Q: The target is a RidA family protein with this sequence: MSQTAARPSFAPTRSLPLPGGARLVFCSGVTARGSAAEGGPIEAQAEECFARLARALAAEGAGLGDLLKITTFLGDMRHYAGFDAARRRAFAGVETPPASTCVGGALFTSPGCVIEIEGIAVRGALAS

The starting design is an 80-residue minibinder: GAGESRLEEIAGWMFGQEFLELGVEYSAEQLDKEKNGSPEERAEVRAQLREQEAEAVLSYLVRKGNLTEAEKEETLRRMR

Backbone model:
Amino acid sequence: MSQTAARPSFAPTRSLPLPGGARLVFCSGVTARGSAAEGGPIEAQAEECFARLARALAAEGAGLGDLLKITTFLGDMRHYAGFDAARRRAFAGVETPPASTCVGGALFTSPGCVIEIEGIAVRGALAS
Amino acid sequence: GAGESRLEEIAGWMFGQEFLELGVEYSAEQLDKEKNGSPEERAEVRAQLREQEAEAVLSYLVRKGNLTEAEKEETLRRMR
Repeated sequence: MSQTAARPSFAPTRSLPLPGGARLVFCSGVTARGSAAEGGPIEAQAEECFARLARALAAEGAGLGDLLKITTFLGDMRHYAGFDAARRRAFAGVETPPASTCVGGALFTSPGCVIEIEGIAVRGALAS
Repeated sequence: GAGESRLEEIAGWMFGQEFLELGVEYSAEQLDKEKNGSPEERAEVRAQLREQEAEAVLSYLVRKGNLTEAEKEETLRRMR
């Protein structure tokens, strides 16, 4: 018996092998949709996004510190400062934070969302 | 708002940390489609952006000596 009204068209993460046993991990974009932060201010939504990314990475045996790149879609670039505050907190304990691109003017499937963040990480030992 | 892209240097904001430089620039057409496109056009742009970003990450790993160019190309092929 179907347990959902719609089957997922994508996975939360997808990984591909790299030489030496490491893996390249792609994190699907996350928003605050369905959380208490949806409809709320940018900083709270960004914090939820980073929490969701951390959880998705944990399922791959990785953490935020394994990210090499994030890409952030903002509905409005005026939200940049609030997003940046949340980003600084999320990566405060990370030795080498990821490279970042922020794109403004984005539209989201949920009207309460103002931010979406996706990422690319590397998990495991890299060949030398 | 405007359809804007901001390439950000992140690793350098923390004093003394290794700087990651992953130059990815999006075209005005890509930004316009992200803002104003149909669901199909936006999905296509997101796939293009994802590939550009994956290539930048893999190129970084090649520069660091963790991958060869051939391994990068094979990984990109498998991603598609």

Where does it sit?

A: It covers the target's strands and nearby loops. A binder strand pairs with the target backbone at Cys102 and Gly104, while the binder's second helix lies across target Phe26, Phe73 and the charged Lys69, Glu116 and Glu118. All structures and binding effects here are computed, not measured, and may be mistaken.

Q: Binder Tyr26, in a loop, touches target Thr101 and Val103, and Ala54, in the second helix, meets target Phe26. What about tyrosine 26 to glutamate with alanine 54 to leucine?

A: The calculation strongly disfavors the pair and gives no reliable pose. Charge beside target Val103 or crowding at target Phe26 could be responsible.

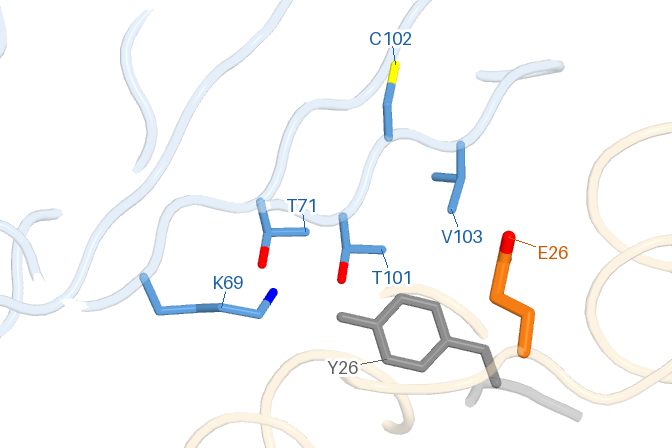
Tyrosine 26 to glutamate near target Thr101 and Val103, with the old side chain gray, the new one orange and target residues blue. Throughout, dashed lines are the polar contacts of just the one model drawn; the description keeps to bonds found in a majority of the models.

Q: Arg46, in the binder's second helix, touches target Phe73 and forms a salt bridge with Glu116. Binder loop residue Leu67 meets target Leu18 and Pro19. How do arginine 46 to serine and leucine 67 to methionine fare?

A: They are predicted to weaken binding greatly. The binder has no clear placement; losing the salt bridge is a plausible cause, though neither substitution is isolated.

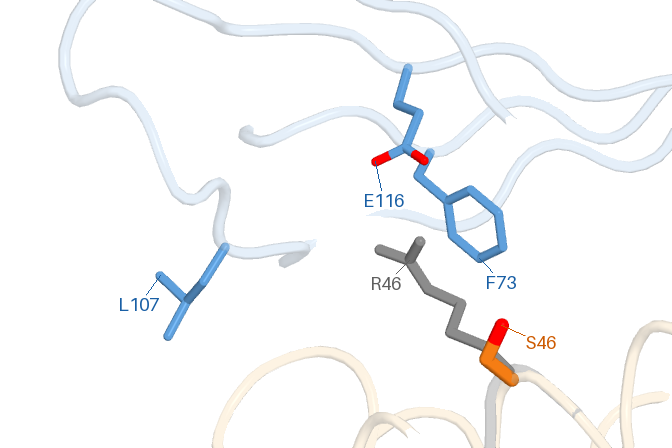
Arginine 46 to serine beside target Phe73, Leu107 and Glu116.

Q: And glycine 65 to phenylalanine, in a binder loop that grazes target Ala127 and Ser128?

A: This variant is heavily disfavored, with no dependable pose. The loop may need a backbone shape that glycine adopts more easily than other residues.

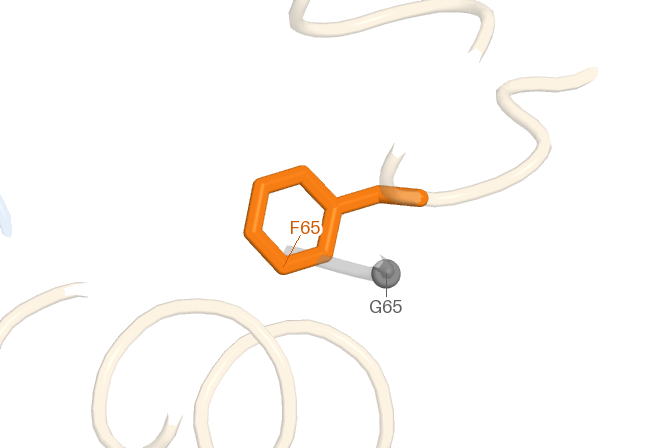
Glycine 65 to phenylalanine, with no target residue close enough to draw.

Q: What about tyrosine 26 to alanine alone, at the contact with target Thr101 and Val103?

A: Predicted binding is much weaker, and the pose uncertain. The ring probably supports this parent's interface or its loop in a way a methyl group cannot.

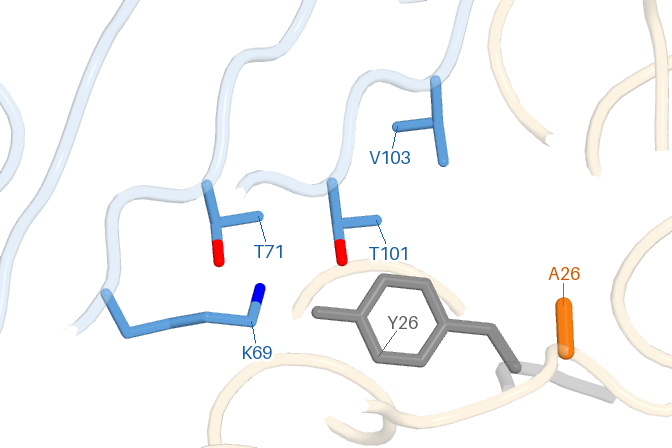
Tyrosine 26 to alanine near target Thr101 and Val103.

Q: Binder Arg50, in the second helix, only brushes target Phe26 and Glu118. What does arginine 50 to alanine do?

A: It is predicted to weaken binding. No reliable pose emerges, but attraction to the acidic target Glu118 may matter despite the light contact.

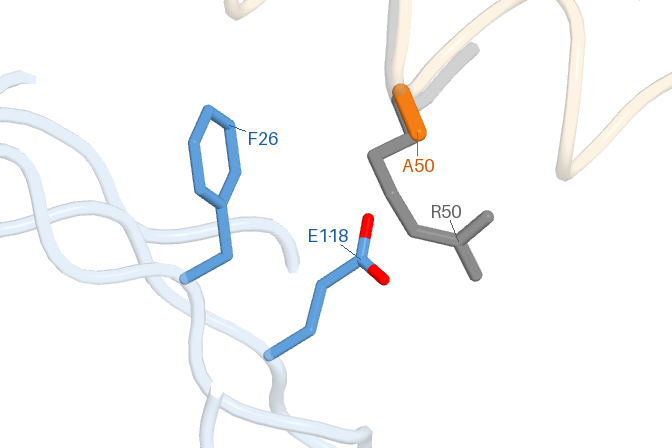
Arginine 50 to alanine beside target Phe26 and Glu118.

Q: Binder Gly16, in the second strand, has no steady contact. Binder Leu22, in a loop, touches target Ala99, and the first helix's Glu34 meets target Phe73. What about glycine 16 to leucine, leucine 22 to isoleucine and glutamate 34 to phenylalanine?

A: The calculation strongly favors this variant, which becomes the parent. The pose shifts: binder Leu16 rests against target Tyr80 and takes over from binder Arg6 in hydrogen bonding to the target's Cys102 backbone. Ile22 adds target Leu68 and Lys69, and Phe34 covers target Phe73 and Ala106. Binder Glu18 also gains bonds to target Tyr80, Arg87 and Ser100. Better strand pairing and nonpolar burial probably contribute, but no single substitution can be credited.

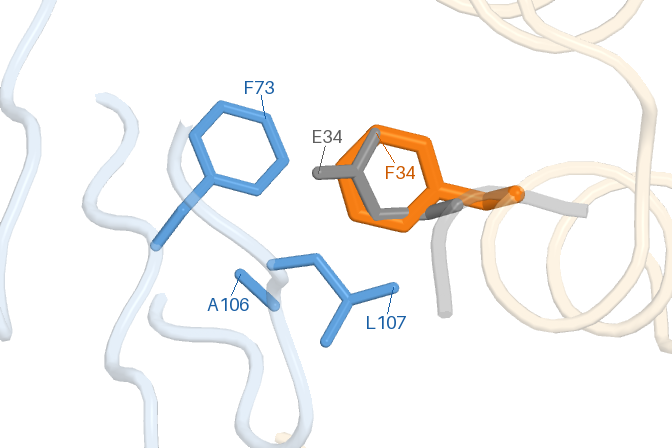
Glutamate 34 to phenylalanine near target Phe73, Ala106 and Leu107.

Q: The binder's second strand puts Phe15 against target Val103, and its second helix puts Leu49 against target Phe73. What of phenylalanine 15 to valine with leucine 49 to methionine?

A: Together they are predicted to strengthen binding greatly, and both carry forward. Each keeps its partner. Binder Arg46 switches from target Glu116 to Glu118, while binder Glu53 settles against target Thr71 and loses its bridge to Lys69. These contacts do not clearly explain the gain; valine's preference for strands or methionine's flexibility may help.

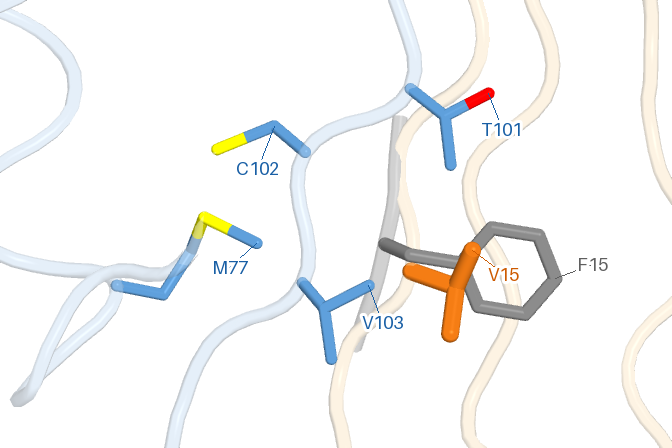
Phenylalanine 15 to valine near target Met77, Cys102 and Val103.

Q: Binder Leu58, in the second helix, contacts target Leu24. Met79, in the third, touches target Leu16 and Phe26 and hydrogen bonds to Arg14 through its own backbone. How about leucine 58 to proline with methionine 79 to asparagine?

A: Much weaker binding is predicted, without a settled pose. Proline may disrupt the helix, and polar asparagine seems ill suited to that nonpolar patch.

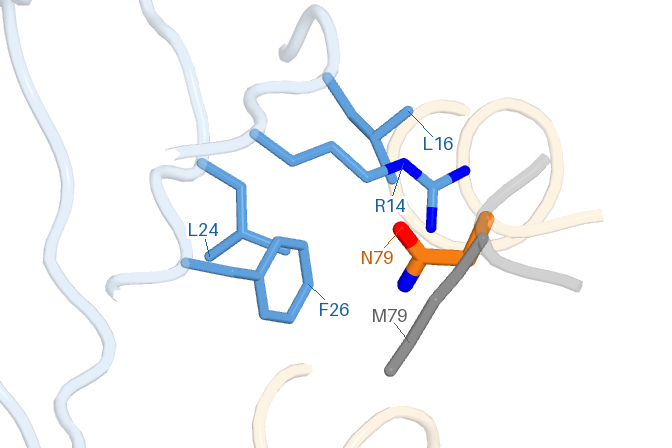
Methionine 79 to asparagine near target Arg14, Leu16 and Phe26.

Q: And phenylalanine 19 to asparagine, where a binder loop lies against target Ala99?

A: The calculation disfavors it. Asn19 still touches target Ala99, but binder Gln17 loses its hydrogen bond to target Thr101, and binder Val57 leaves target Leu68. Salt bridges to target Glu116 and Lys69 return, apparently without making up for the lost nonpolar bulk.

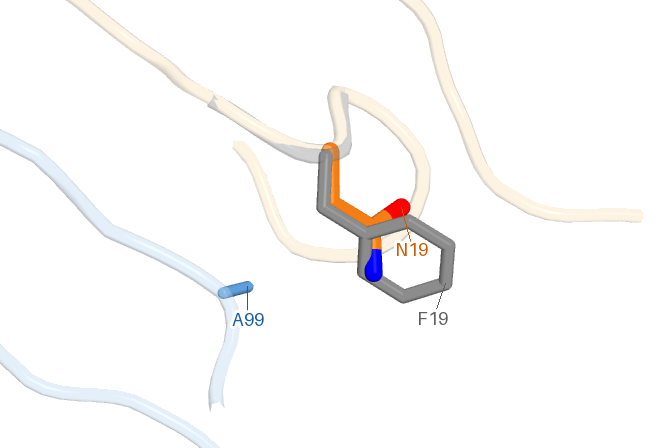
Phenylalanine 19 to asparagine beside target Ala99.

Q: Binder Glu18, in the second strand, bonds to target Tyr80, Arg87 and the Ser100 backbone, while binder Arg46 meets target Phe73 and Glu118. What follows from glutamate 18 to tyrosine with arginine 46 to aspartate?

A: This pair is strongly disfavored and cannot be placed reliably. Aspartate may be repelled by target Glu116 and Glu118, though the tyrosine could also contribute.

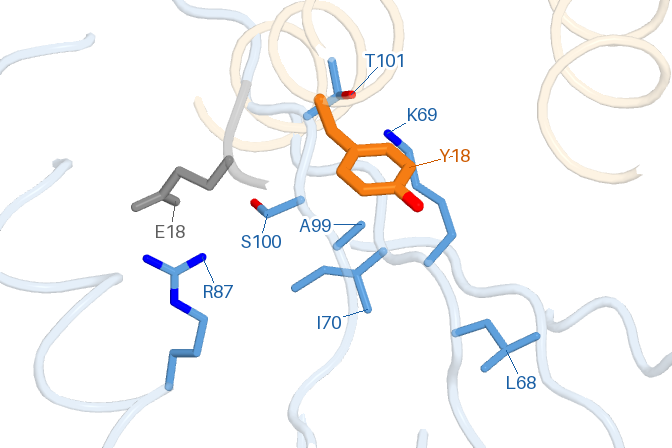
Glutamate 18 to tyrosine near target Arg87, Ala99 and Ser100.

Q: Binder Leu16 contacts target Tyr80 and Cys102. In the second helix, Ala54 faces target Phe26, and Leu61 touches target Leu68 and Leu126. What about leucine 16 to methionine, alanine 54 to proline and leucine 61 to isoleucine?

A: They are predicted to weaken binding sharply, leaving the pose unresolved. A proline within the helix is the likeliest cause, since the other substitutions are conservative.

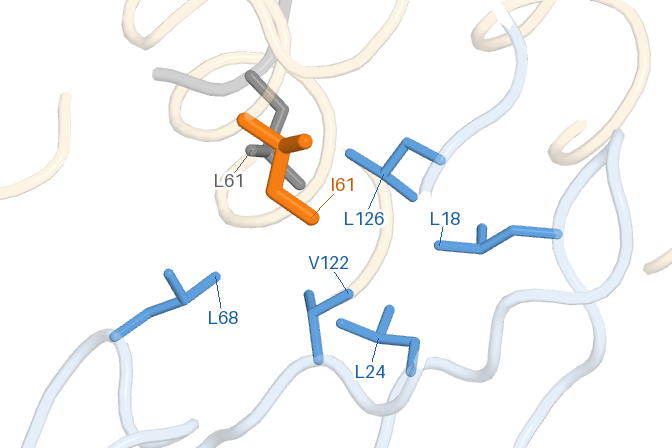
Leucine 61 to isoleucine near target Leu68, Val122 and Leu126.

Q: What if glutamate 18 to lysine reverses the charge facing target Arg87?

A: Predicted binding is about the same, so the parent stays. Lys18 loses the side-chain bonds and sits near the like-charged target Arg87, but keeps the backbone bond to Ser100. That bond may matter more than the charge, or a new contact between binder Val24 and target Thr101 may compensate.

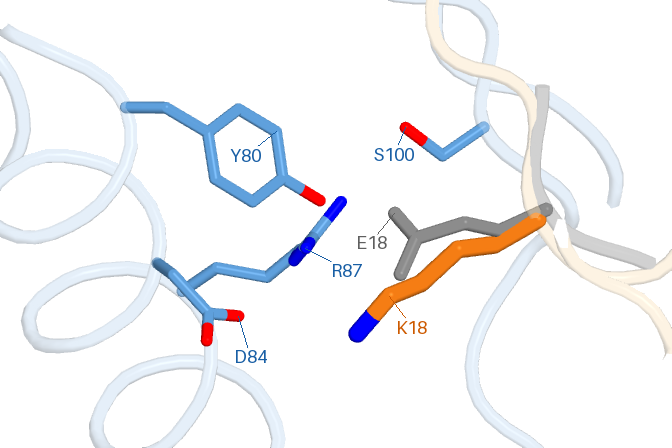
Glutamate 18 to lysine near target Tyr80, Asp84, Arg87 and Ser100.

Q: And methionine 79 to leucine, against target Arg14, Leu16 and Phe26?

A: The calculation has no real preference, and methionine is retained. Leucine makes the same contacts, suggesting that a similar nonpolar side chain suffices.

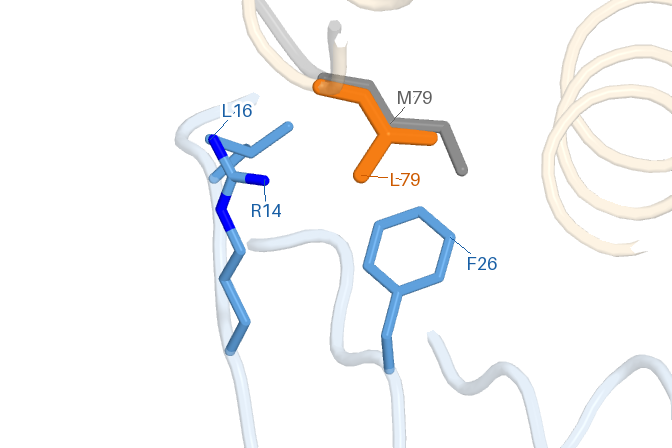
Methionine 79 to leucine beside target Arg14, Leu16 and Phe26.

Q: In the binder's second strand, Met14 meets target Met77 and Gly104, and binder Leu16 meets target Tyr80 and Cys102. Binder Leu58 touches target Leu24. How do methionine 14 to histidine, leucine 16 to lysine and leucine 58 to aspartate fare?

A: The calculation disfavors them by a wide margin and finds no convincing pose. Putting polar or charged groups at these nonpolar contacts probably makes burial costly.

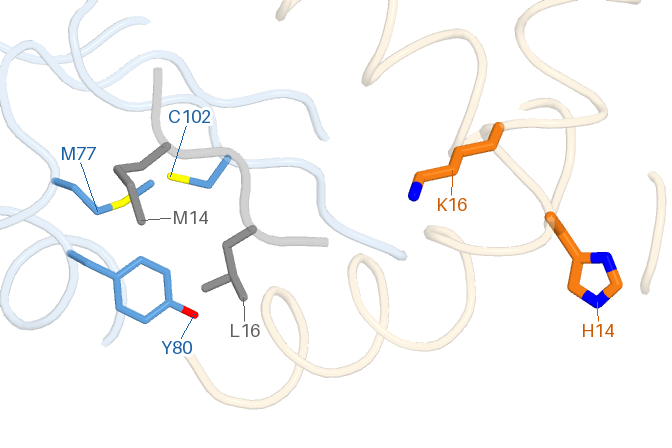
Leucine 16 to lysine and methionine 14 to histidine near target Met77, Tyr80 and Cys102.

Q: Trp13, in that same binder strand, lies on target Val103, Gly105 and Ala106. What does tryptophan 13 to valine do?

A: It is predicted to strengthen binding and joins the parent. Val13 only skims target Val103 and Gly104, but binder Phe34 gains target Val103 and Ala106, and binder Arg42 reaches target Leu107. Removing the bulky ring may let these neighbors settle closer.

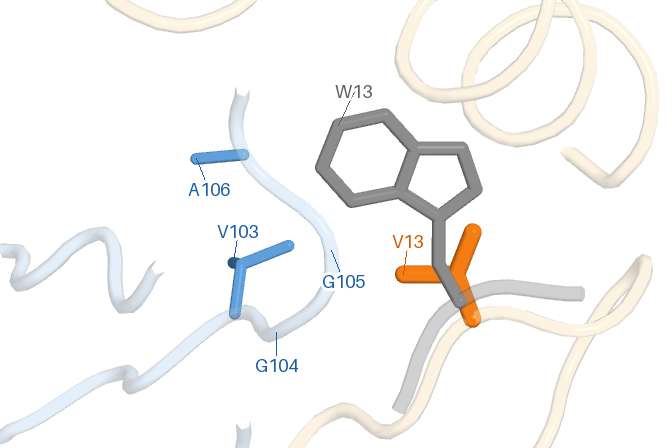
Tryptophan 13 to valine near target Val103, Gly104, Gly105 and Ala106.

Q: How about phenylalanine 19 to isoleucine, at target Ala99?

A: Predicted binding hardly changes, and the parent keeps Phe19. The contact persists. Set beside the asparagine variant, this suggests that nonpolar character matters more than an aromatic ring.

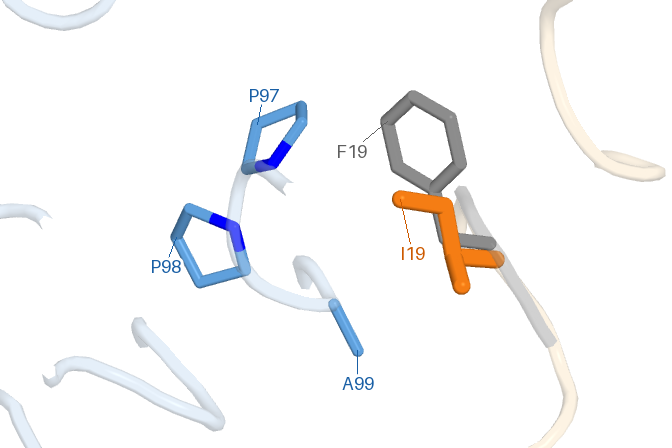
Phenylalanine 19 to isoleucine beside target Pro97, Pro98 and Ala99.

Q: Binder Ile22 touches target Leu68, Lys69 and Ala99, and binder Phe34 touches target Phe73, Val103 and Ala106. What of isoleucine 22 to leucine with phenylalanine 34 to valine?

A: The calculation puts this variant roughly level with the parent, which is kept. Leu22 no longer lies against target Lys69 but still hydrogen bonds to it, and binder Gln17 loses target Thr101. Val34 gives up target Val103 and adds a backbone bond to Leu107, which may offset the losses.

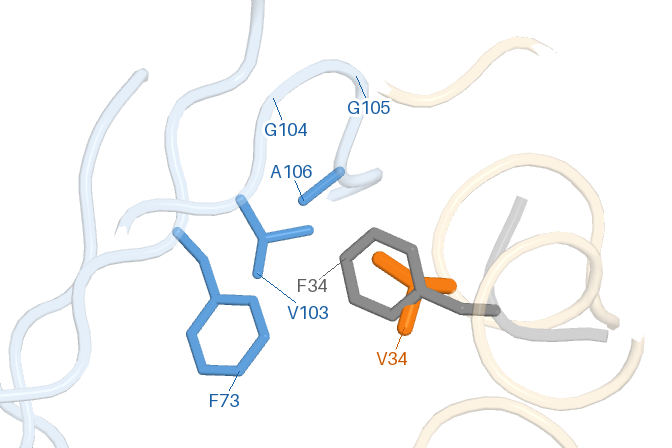
Phenylalanine 34 to valine near target Phe73, Val103 and Ala106.

Q: Binder Val15 lightly touches target Met77 and the strand around Cys102. Binder Glu18 bonds to target Tyr80, Arg87 and Ser100, and binder Ile22 sits by target Leu68, Lys69 and Ala99. What about valine 15 to lysine, glutamate 18 to leucine and isoleucine 22 to lysine?

A: Binding is predicted to weaken greatly. The pose shifts, none of the new residues holds a steady contact, and binder Met14 and Leu16 come away from target Met77 and Tyr80. The lysines may be hard to accommodate, especially near target Lys69, but the effects cannot be separated.

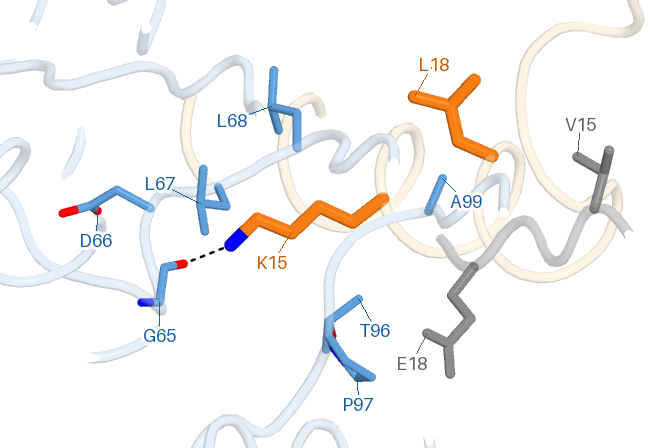
Glutamate 18 to leucine and valine 15 to lysine, with target Asp66, Leu68, Pro97 and Ala99.

Q: Which design ranks highest overall?

A: The current parent, which the calculation strongly favors over the start. It carries Val13, Val15, Leu16, Ile22, Phe34 and Met49: GAGESRLEEIAGVMVLQEFLEIGVEYSAEQLDKFKNGSPEERAEVRAQMREQEAEAVLSYLVRKGNLTEAEKEETLRRMR

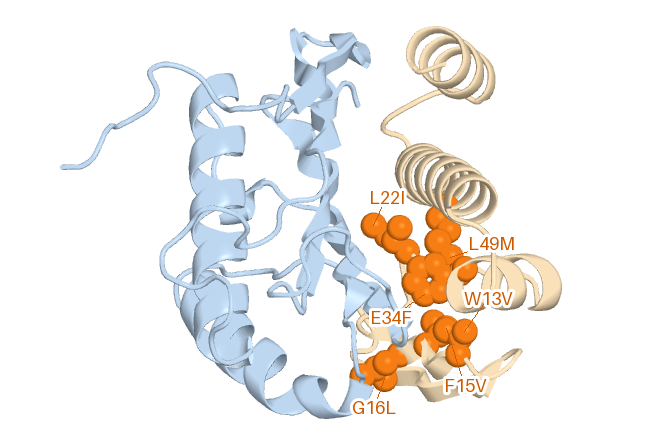
The whole final complex, with the target pale blue, the binder pale orange and side chains that differ from the start as orange spheres.

Q: What does this target want from a binder?

A: The predictions favor a strand whose positions 14, 16 and 18 pair with the backbone of target Gly104, Cys102 and Ser100. Nonpolar side chains at 14 and 16 cover target Met77 and Tyr80, position 18 accepts either charge, and valine suits 13 better than tryptophan.

The favored binder also has nonpolar residues at 19 and 22 by target Ala99, at 34 and 49 around target Phe73, and at 54, 58 and 79 over target Leu24 and Phe26. Its Arg46 and Arg50 lie by the target's acidic Glu116 and Glu118 patch.

The predictions disfavor phenylalanine at binder position 65, asparagine at 19 and, in the starting pose, alanine at 26 or 50. Helix prolines and charges at nonpolar contacts also look best avoided, although that evidence comes from combined substitutions.